Changing a minibinder against a Cannabaceae S-protein homolog

Target, an S-protein homolog from Cannabaceae: MVMSNGIMVEGRTKVRIMNELEPVYLNLTCHCKSKDDDIGTKVVAYGEWFEFDFKPNIWGTTLFFCSMSWDNNNTVTTHNFDIYKSSRDKDKGSLCWWMIKVDKPCTRL

Starting binder: MIHAKRVGFFRRGQRFAIQLDGETEAKRATFISARGRSLAFRLDDGTLVTVPASQVSRVVEPLQ

The predicted pose of the binder on its target:
Amino acid sequence: MVMSNGIMVEGRTKVRIMNELEPVYLNLTCHCKSKDDDIGTKVVAYGEWFEFDFKPNIWGTTLFFCSMSWDNNNTVTTHNFDIYKSSRDKDKGSLCWWMIKVDKPCTRL
Amino acid sequence: MIHAKRVGFFRRGQRFAIQLDGETEAKRATFISARGRSLAFRLDDGTLVTVPASQVSRVVEPLQ
Repeated sequence: MVMSNGIMVEGRTKVRIMNELEPVYLNLTCHCKSKDDDIGTKVVAYGEWFEFDFKPNIWGTTLFFCSMSWDNNNTVTTHNFDIYKSSRDKDKGSLCWWMIKVDKPCTRL
Repeated sequence: MIHAKRVGFFRRGQRFAIQLDGETEAKRATFISARGRSLAFRLDDGTLVTVPASQVSRVVEPLQ
């Protein structure tokens, strides 16, 4: 084997998803999956995160999407995000860091 | 309603420009690792700088 450090550093990508839901401070429930992998359901406390790693496929078609929700006793709100998509994200880095936030009214800069 | 905000993509050894408080020019730096809620960089002079993830979009920019 050729000295492996330069050759064997291959495309593993880590995605970090951090709960930044202020000012509600509620738990974030995330379920992330791709065609081939189901990361499972994760419950993330405010200010914490979870992460998973994978090797994007060599054909450039890897897609992970996540369903994210938070559960206020009155309402469950669910949103979906494409957390990693090879057509968008390939070759940009080995750590992809996301913060999940509450949208503010458009005038609340 | 919620949204996902991407802090960015990072690779160990990747080069960035970091705008420090009070400086008129950004400093060149190398990404080292994530540390808790922050990202650690080493400036070209050897100084270690940490940037909160929440501030990366404003003060950190890739050099490539």

All structures and binding effects here are computed estimates that no experiment has tested.

1. Are the binder changes Ala4→Gln, Phe9→Ser and Phe10→Tyr predicted to hurt or help binding? They hurt greatly, leaving no reliable placement, so the starting binder remains the parent (the best design so far). Its Ala4 lies against target Phe81 and Trp98, Phe9 against Asp89, Lys92, Gly93 and Cys96, and Phe10 against Leu95. Making these strand positions more polar may weaken packing, though no single change can be blamed.

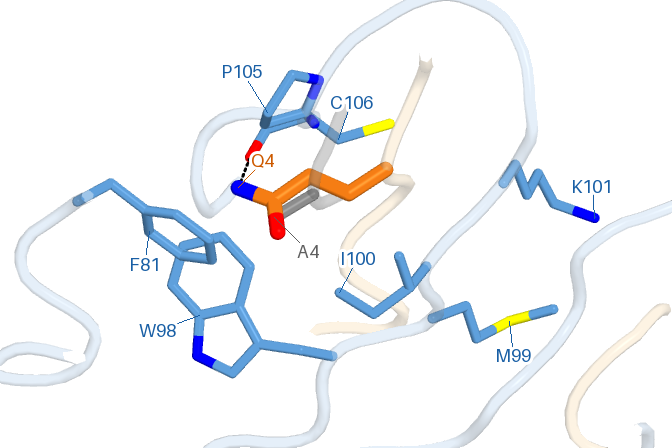
Ala4→Gln near target Phe81 and Trp98, with the old side chain gray, the new one orange and target residues blue. The close-ups each come from a single predicted structure, whose polar contacts are dashed; a bond that most other predictions lack is treated as absent in the text.

2. Does Leu39→Pro favour predicted binding or disfavour it? It favours it, and this design becomes the parent. Either loop residue rests on target Trp97. Binder Phe10 now also reaches Trp97, and Ala34's backbone hydrogen-bonds to target Arg16, while binder Arg6 leaves target Cys96. Proline's rigid ring may steady the loop.

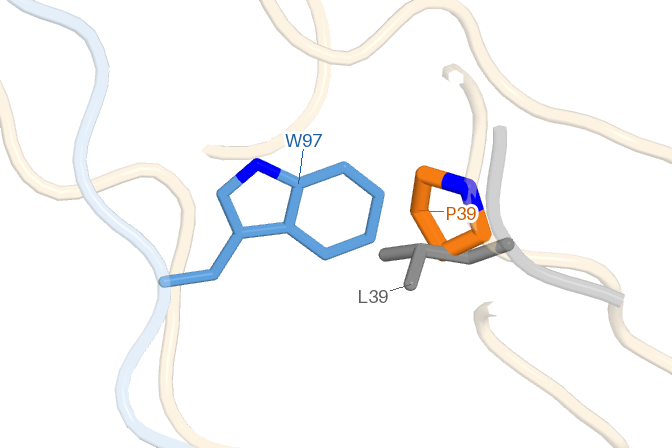
Leu39→Pro beside target Trp97.

3. Relative to the parent, is the design with Ile2→Met, Ala4→Phe and Phe10→Asn a tighter or looser predicted binder? Far looser, with its position uncertain. Binder Ile2 nestles among target Leu21, Trp70, His79, Phe81 and Ile100. Reshaping it, crowding position 4 or removing Phe10's ring from target Leu95 and Trp97 could each contribute.

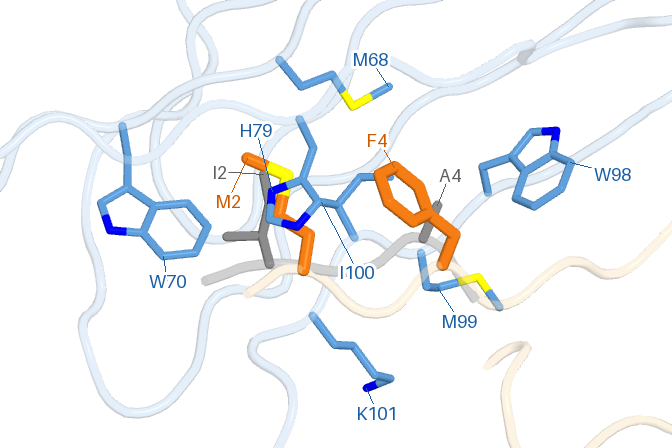
Ile2→Met and Ala4→Phe near target Trp70, His79, Trp98 and Ile100.

4. Do Ile2→Ser and Phe9→Asp hurt or help modelled binding? They hurt badly, and no dependable complex emerges. Serine would underfill the largely hydrophobic site around binder Ile2, while aspartate would replace Phe9's ring with a negative charge beside target Asp89. Either could be costly.

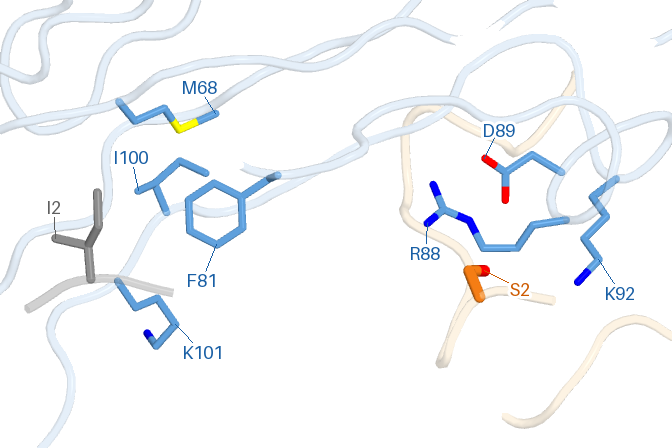
Ile2→Ser laid onto the parent's pose, with target Met68, Phe81 and Ile100.

5. Is Ser54→Arg expected to favour or disfavour binding? It strongly disfavours it, leaving the binder's position unresolved. Ser54, in the binder's helix, touches target Met99. A long, charged side chain may not fit against that nonpolar neighbour.

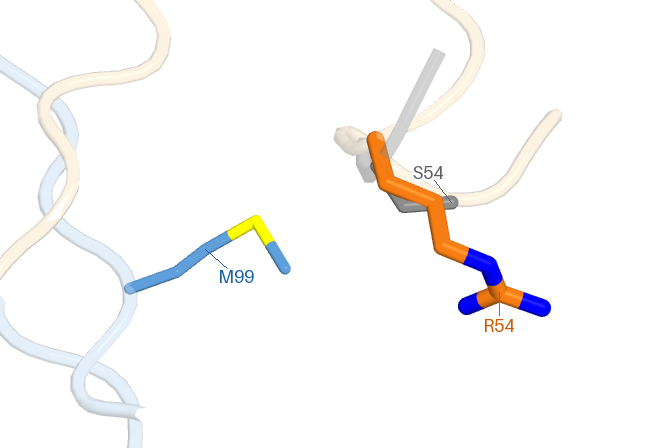
Ser54→Arg beside target Met99.

6. Is the Arg37→Gln design predicted to bind more tightly or loosely than the parent? Much more loosely, without a trustworthy pose. In the parent, this loop arginine forms a salt bridge with target Glu20 and hydrogen-bonds to the backbone of target Gly47. Shorter, neutral glutamine cannot make that bridge, which may explain the loss.

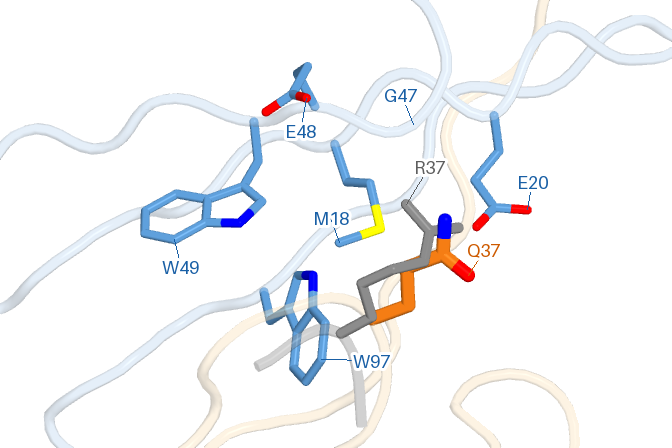
Arg37→Gln near target Met18, Glu20 and Gly47.

7. Are Ala4→Gly and Gly8→Trp predicted to hurt or help? They hurt severely, and the binder finds no clear position. Glycine removes binder Ala4's methyl group from target Phe81 and Trp98 and makes the strand more flexible. Binder Gly8 pairs backbone to backbone with target Trp97, an arrangement that a bulky ring might distort.

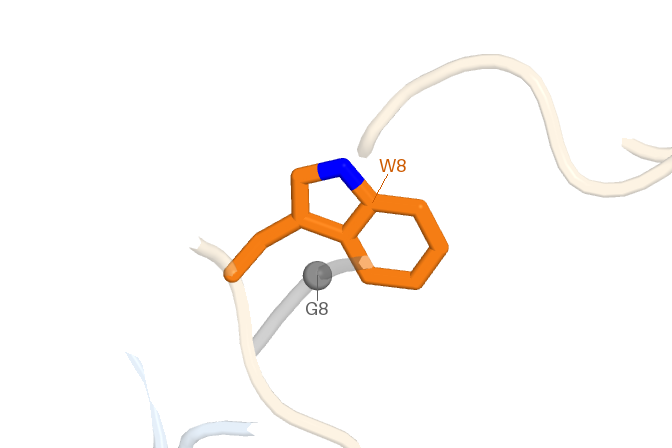
Gly8→Trp laid onto the parent's pose, with no target residue close enough to draw.

8. Do Arg6→Lys and Phe9→Tyr favour or disfavour computed binding? They favour it, and both pass into the new parent. Binder Lys6 stays against target Trp98 and near positively charged Arg88, and adds a salt bridge to Asp89. Binder Tyr9 keeps the ring's contacts with target Asp89, Lys92 and Cys96 while adding a hydrogen bond to Asp89. Engaging this aspartate twice plausibly explains the joint gain.

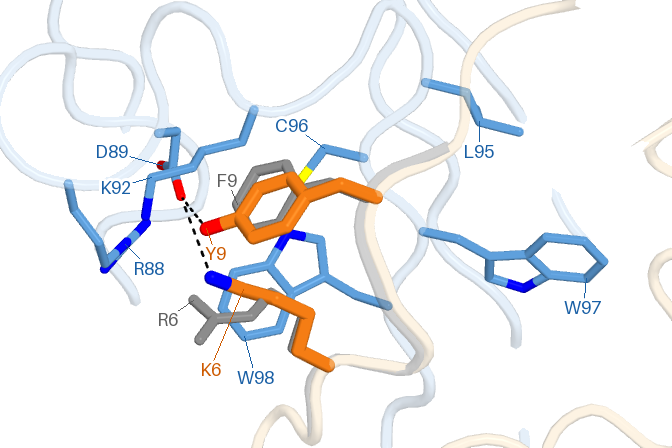
Arg6→Lys and Phe9→Tyr near target Arg88, Asp89, Lys92 and Trp98.

9. Does Lys5→Glu make a tighter or looser predicted binder? Neither; it roughly matches the parent, which stays. Glutamate preserves backbone pairing with target Met99 and packing against Met99 and Lys101. It adds a salt bridge to Lys101, while binder His3 stops packing against target Asp103. The new charge pair brings no evident net benefit.

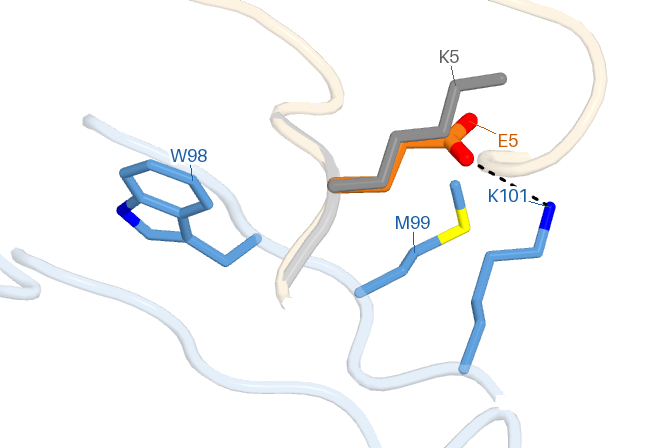
Lys5→Glu beside target Met99 and Lys101.

10. Does Ala34→Phe hurt or help predicted binding? It hurts a great deal, and the docking becomes uncertain. Binder Ala34 sits against target Trp97, with its backbone hydrogen-bonded to target Arg16. This loop position probably lacks room for a ring.

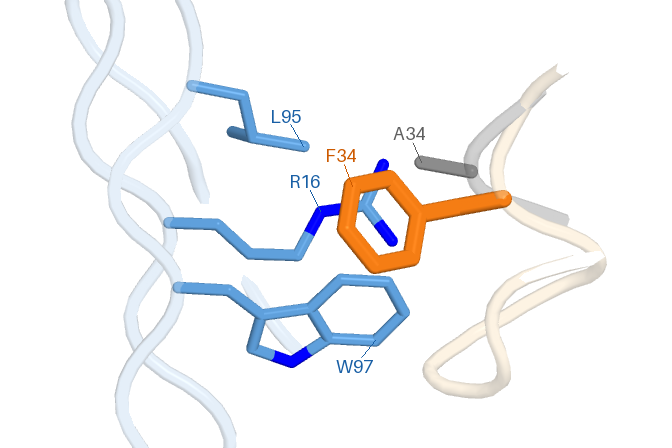
Ala34→Phe laid onto the parent's pose, near target Arg16 and Trp97.

11. Are Lys6→Tyr and Arg12→Ser expected to favour or disfavour binding? They disfavour it heavily, yielding no convincing complex. Tyrosine cannot reproduce binder Lys6's salt bridge with target Asp89. Binder Arg12 has no lasting target contact, which makes position 6 the likelier cause without proving it.

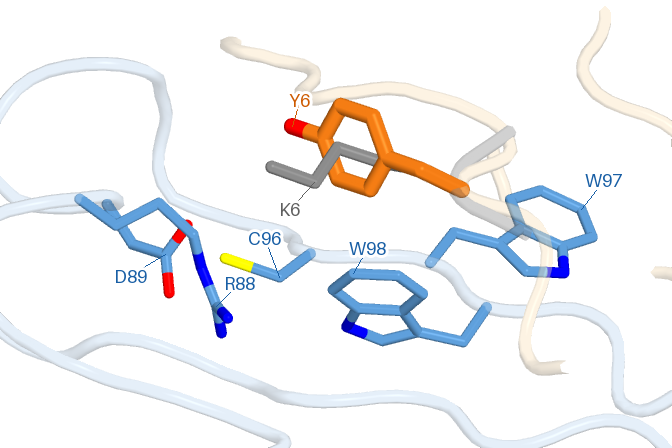
Lys6→Tyr near target Arg88, Asp89 and Trp98.

12. With Tyr9→Arg and Ala53→Trp, is modelled binding tighter or looser than the parent's? Far looser, with no secure placement. Arginine could in principle pair with target Asp89, but it gives up binder Tyr9's ring beside positively charged target Lys92. Tryptophan may also crowd the spot where the binder's helix meets target Trp97.

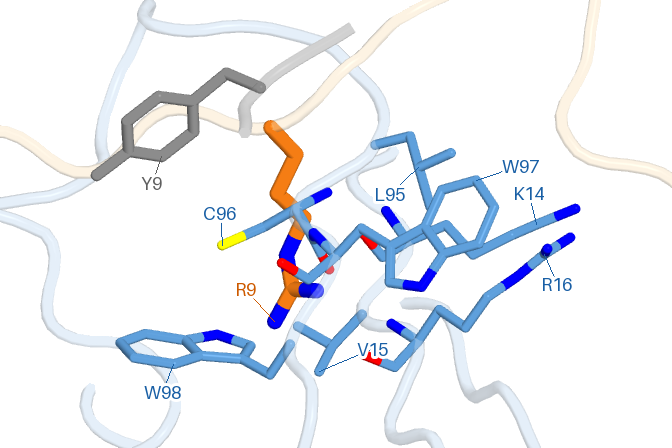
Tyr9→Arg laid onto the parent's pose, with target Arg16, Cys96 and Trp97.

13. Do Lys5→Ala, Arg12→Lys and Pro39→Glu hurt or help computed binding? They hurt sharply, and the pose is in doubt. Alanine shortens a side chain lying along target Met99 and Lys101, while glutamate puts a charge where binder Pro39 meets target Trp97. Both seem likelier causes than position 12, which has no steady target partner.

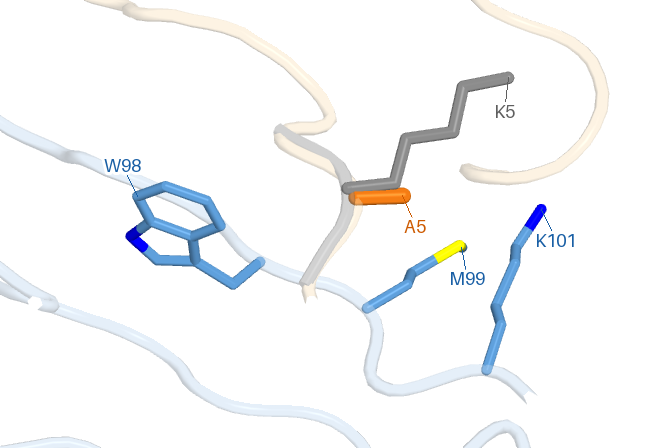
Lys5→Ala beside target Met99 and Lys101.

14. Does His3→Val favour predicted binding or disfavour it? Neither, it seems, so the parent is kept. Valine maintains backbone pairing with target Lys101 and packing against Lys101 and Asp103. Histidine's hydrogen bond to Asp103 disappears, as does binder Met1's packing there, suggesting that both are dispensable.

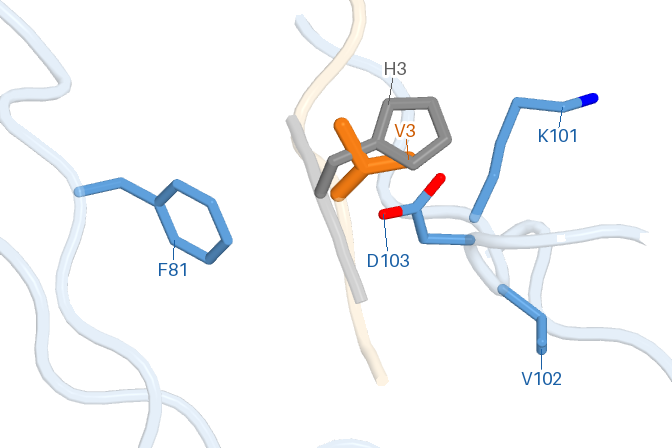
His3→Val beside target Lys101 and Asp103.

15. Is the design with Ile2→Val and Ala34→Tyr a tighter or looser predicted binder? Much looser, with no well-defined complex. Valine offers one carbon fewer to the hydrophobic site around target Leu21, Met68 and Ile100. Tyrosine probably crowds target Trp97, as inferred for phenylalanine in design 10, so valine's own effect remains unknown.

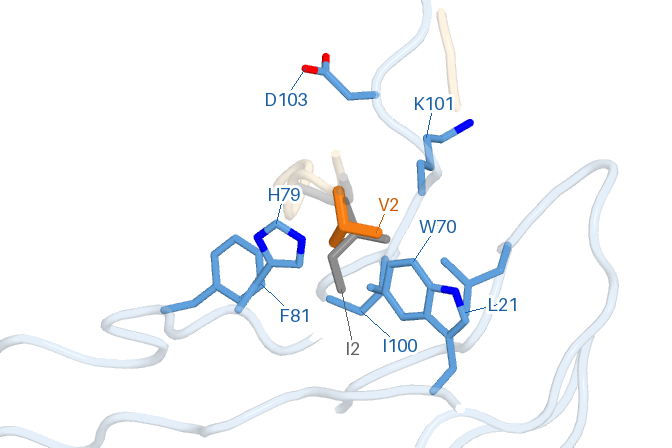
Ile2→Val among target Leu21, Trp70, His79 and Ile100.

16. Are Met1→Ser, Lys5→Glu and Arg35→Glu predicted to hurt or help? They help, and all three enter the new parent. Binder Ser1 retains backbone pairing with target Asp103, although binder His3 no longer packs there. Binder Glu5 forms its salt bridge with target Lys101, and Glu35 only grazes target Arg16 and Trp49. Since Lys5→Glu alone makes little difference, the gain presumably needs at least one other change. Removing a positive charge near Arg16 might contribute, but the contacts do not settle it.

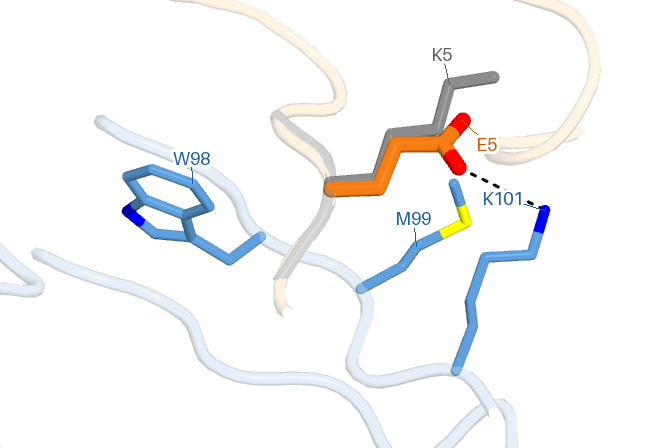
Lys5→Glu near target Trp98, Met99 and Lys101.

17. Do Lys6→Met, Val7→Phe and Arg11→Gln favour or disfavour modelled binding? They disfavour it greatly. Binder Met6 still touches target Trp98 and removes the like charge near Arg88, but forfeits the Asp89 salt bridge. Binder Phe7 keeps target Trp97 and Met99 but loses Trp98, and binder Glu5 stops packing against Met99. Position 11 only brushes the target either way, so the two strand changes are the likelier causes.

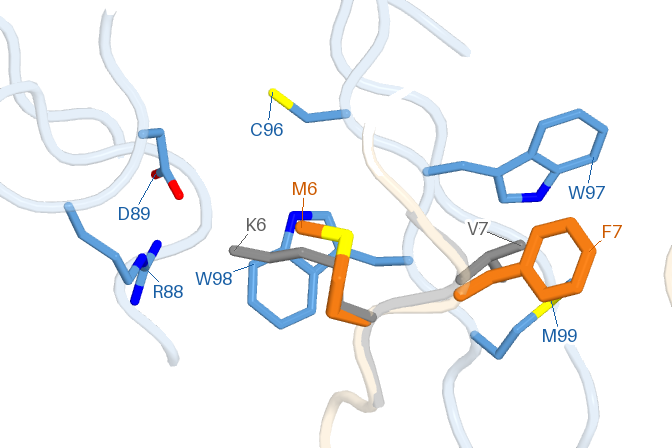
Lys6→Met and Val7→Phe near target Asp89, Trp97, Trp98 and Met99.

18. Relative to the parent, is the Tyr9→Val design predicted to be tighter or looser? Looser, so the parent stays. Valine touches target Asp91 and Cys96 but loses Lys92 and both the packing and hydrogen bond with Asp89. Binder Val7 leaves target Trp98, and binder Phe10 loses its hydrogen bonds to target Ser94. New contacts from binder Phe31 to target Ile7 and binder Glu35 to target Asn5 apparently do not compensate.

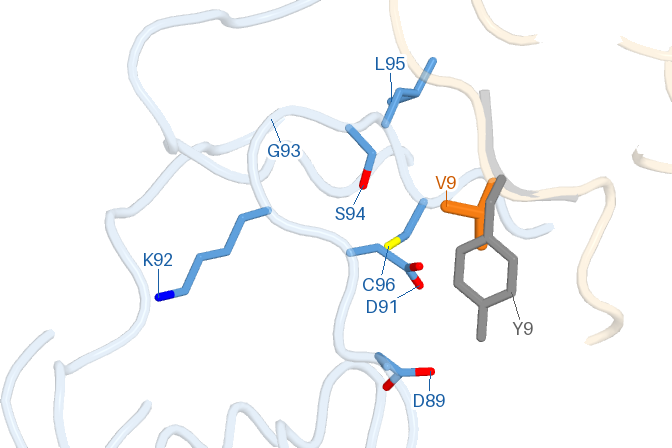
Tyr9→Val near target Asp89, Asp91, Lys92 and Cys96.

The best overall is design 16, carrying Met1→Ser, Lys5→Glu, Arg6→Lys, Phe9→Tyr, Arg35→Glu and Leu39→Pro. It has a confidently modelled interface and is predicted to bind far better than the starting binder.

Final binder: SIHAEKVGYFRRGQRFAIQLDGETEAKRATFISAEGRSPAFRLDDGTLVTVPASQVSRVVEPLQ

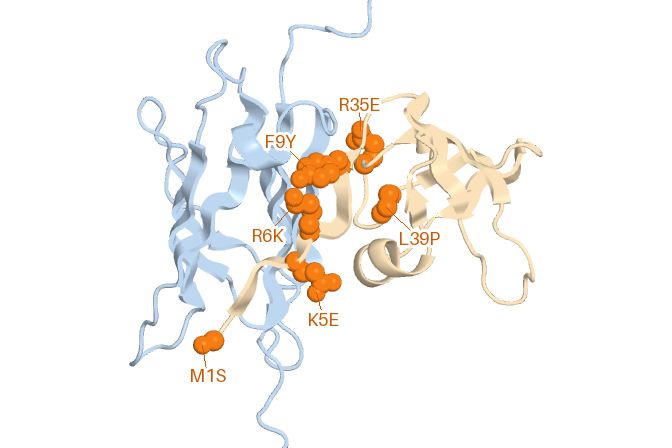
The final complex, with the target pale blue, the binder pale orange and side chains that differ from the start as orange spheres.

The predictions favour a binder whose first ten residues pair, backbone to backbone, along target Ser94 to Asp103. On the binder, they favour hydrophobic Ile2 near target Leu21 and Ile100, small Ala4 against Phe81 and Trp98, and Lys6 and Tyr9 engaging Asp89. Binder Val7, Phe10, Ala34, Pro39 and Ala53 surround target Trp97 with nonpolar side chains, and Arg37 is worth keeping near target Glu20 and Gly47. Binder positions 1, 3, 5 and 35 tolerate the replacements Ser, Val, Glu and Glu, respectively.

Single changes argue against a ring at binder position 34, arginine at 54, glutamine at 37 and valine at 9. Combined changes suggest, less firmly, avoiding bulk at 4, 7, 8 and 53, small polar residues at 2 and 10, negative charge at 9 and 39, and loss of the positive charge at 6.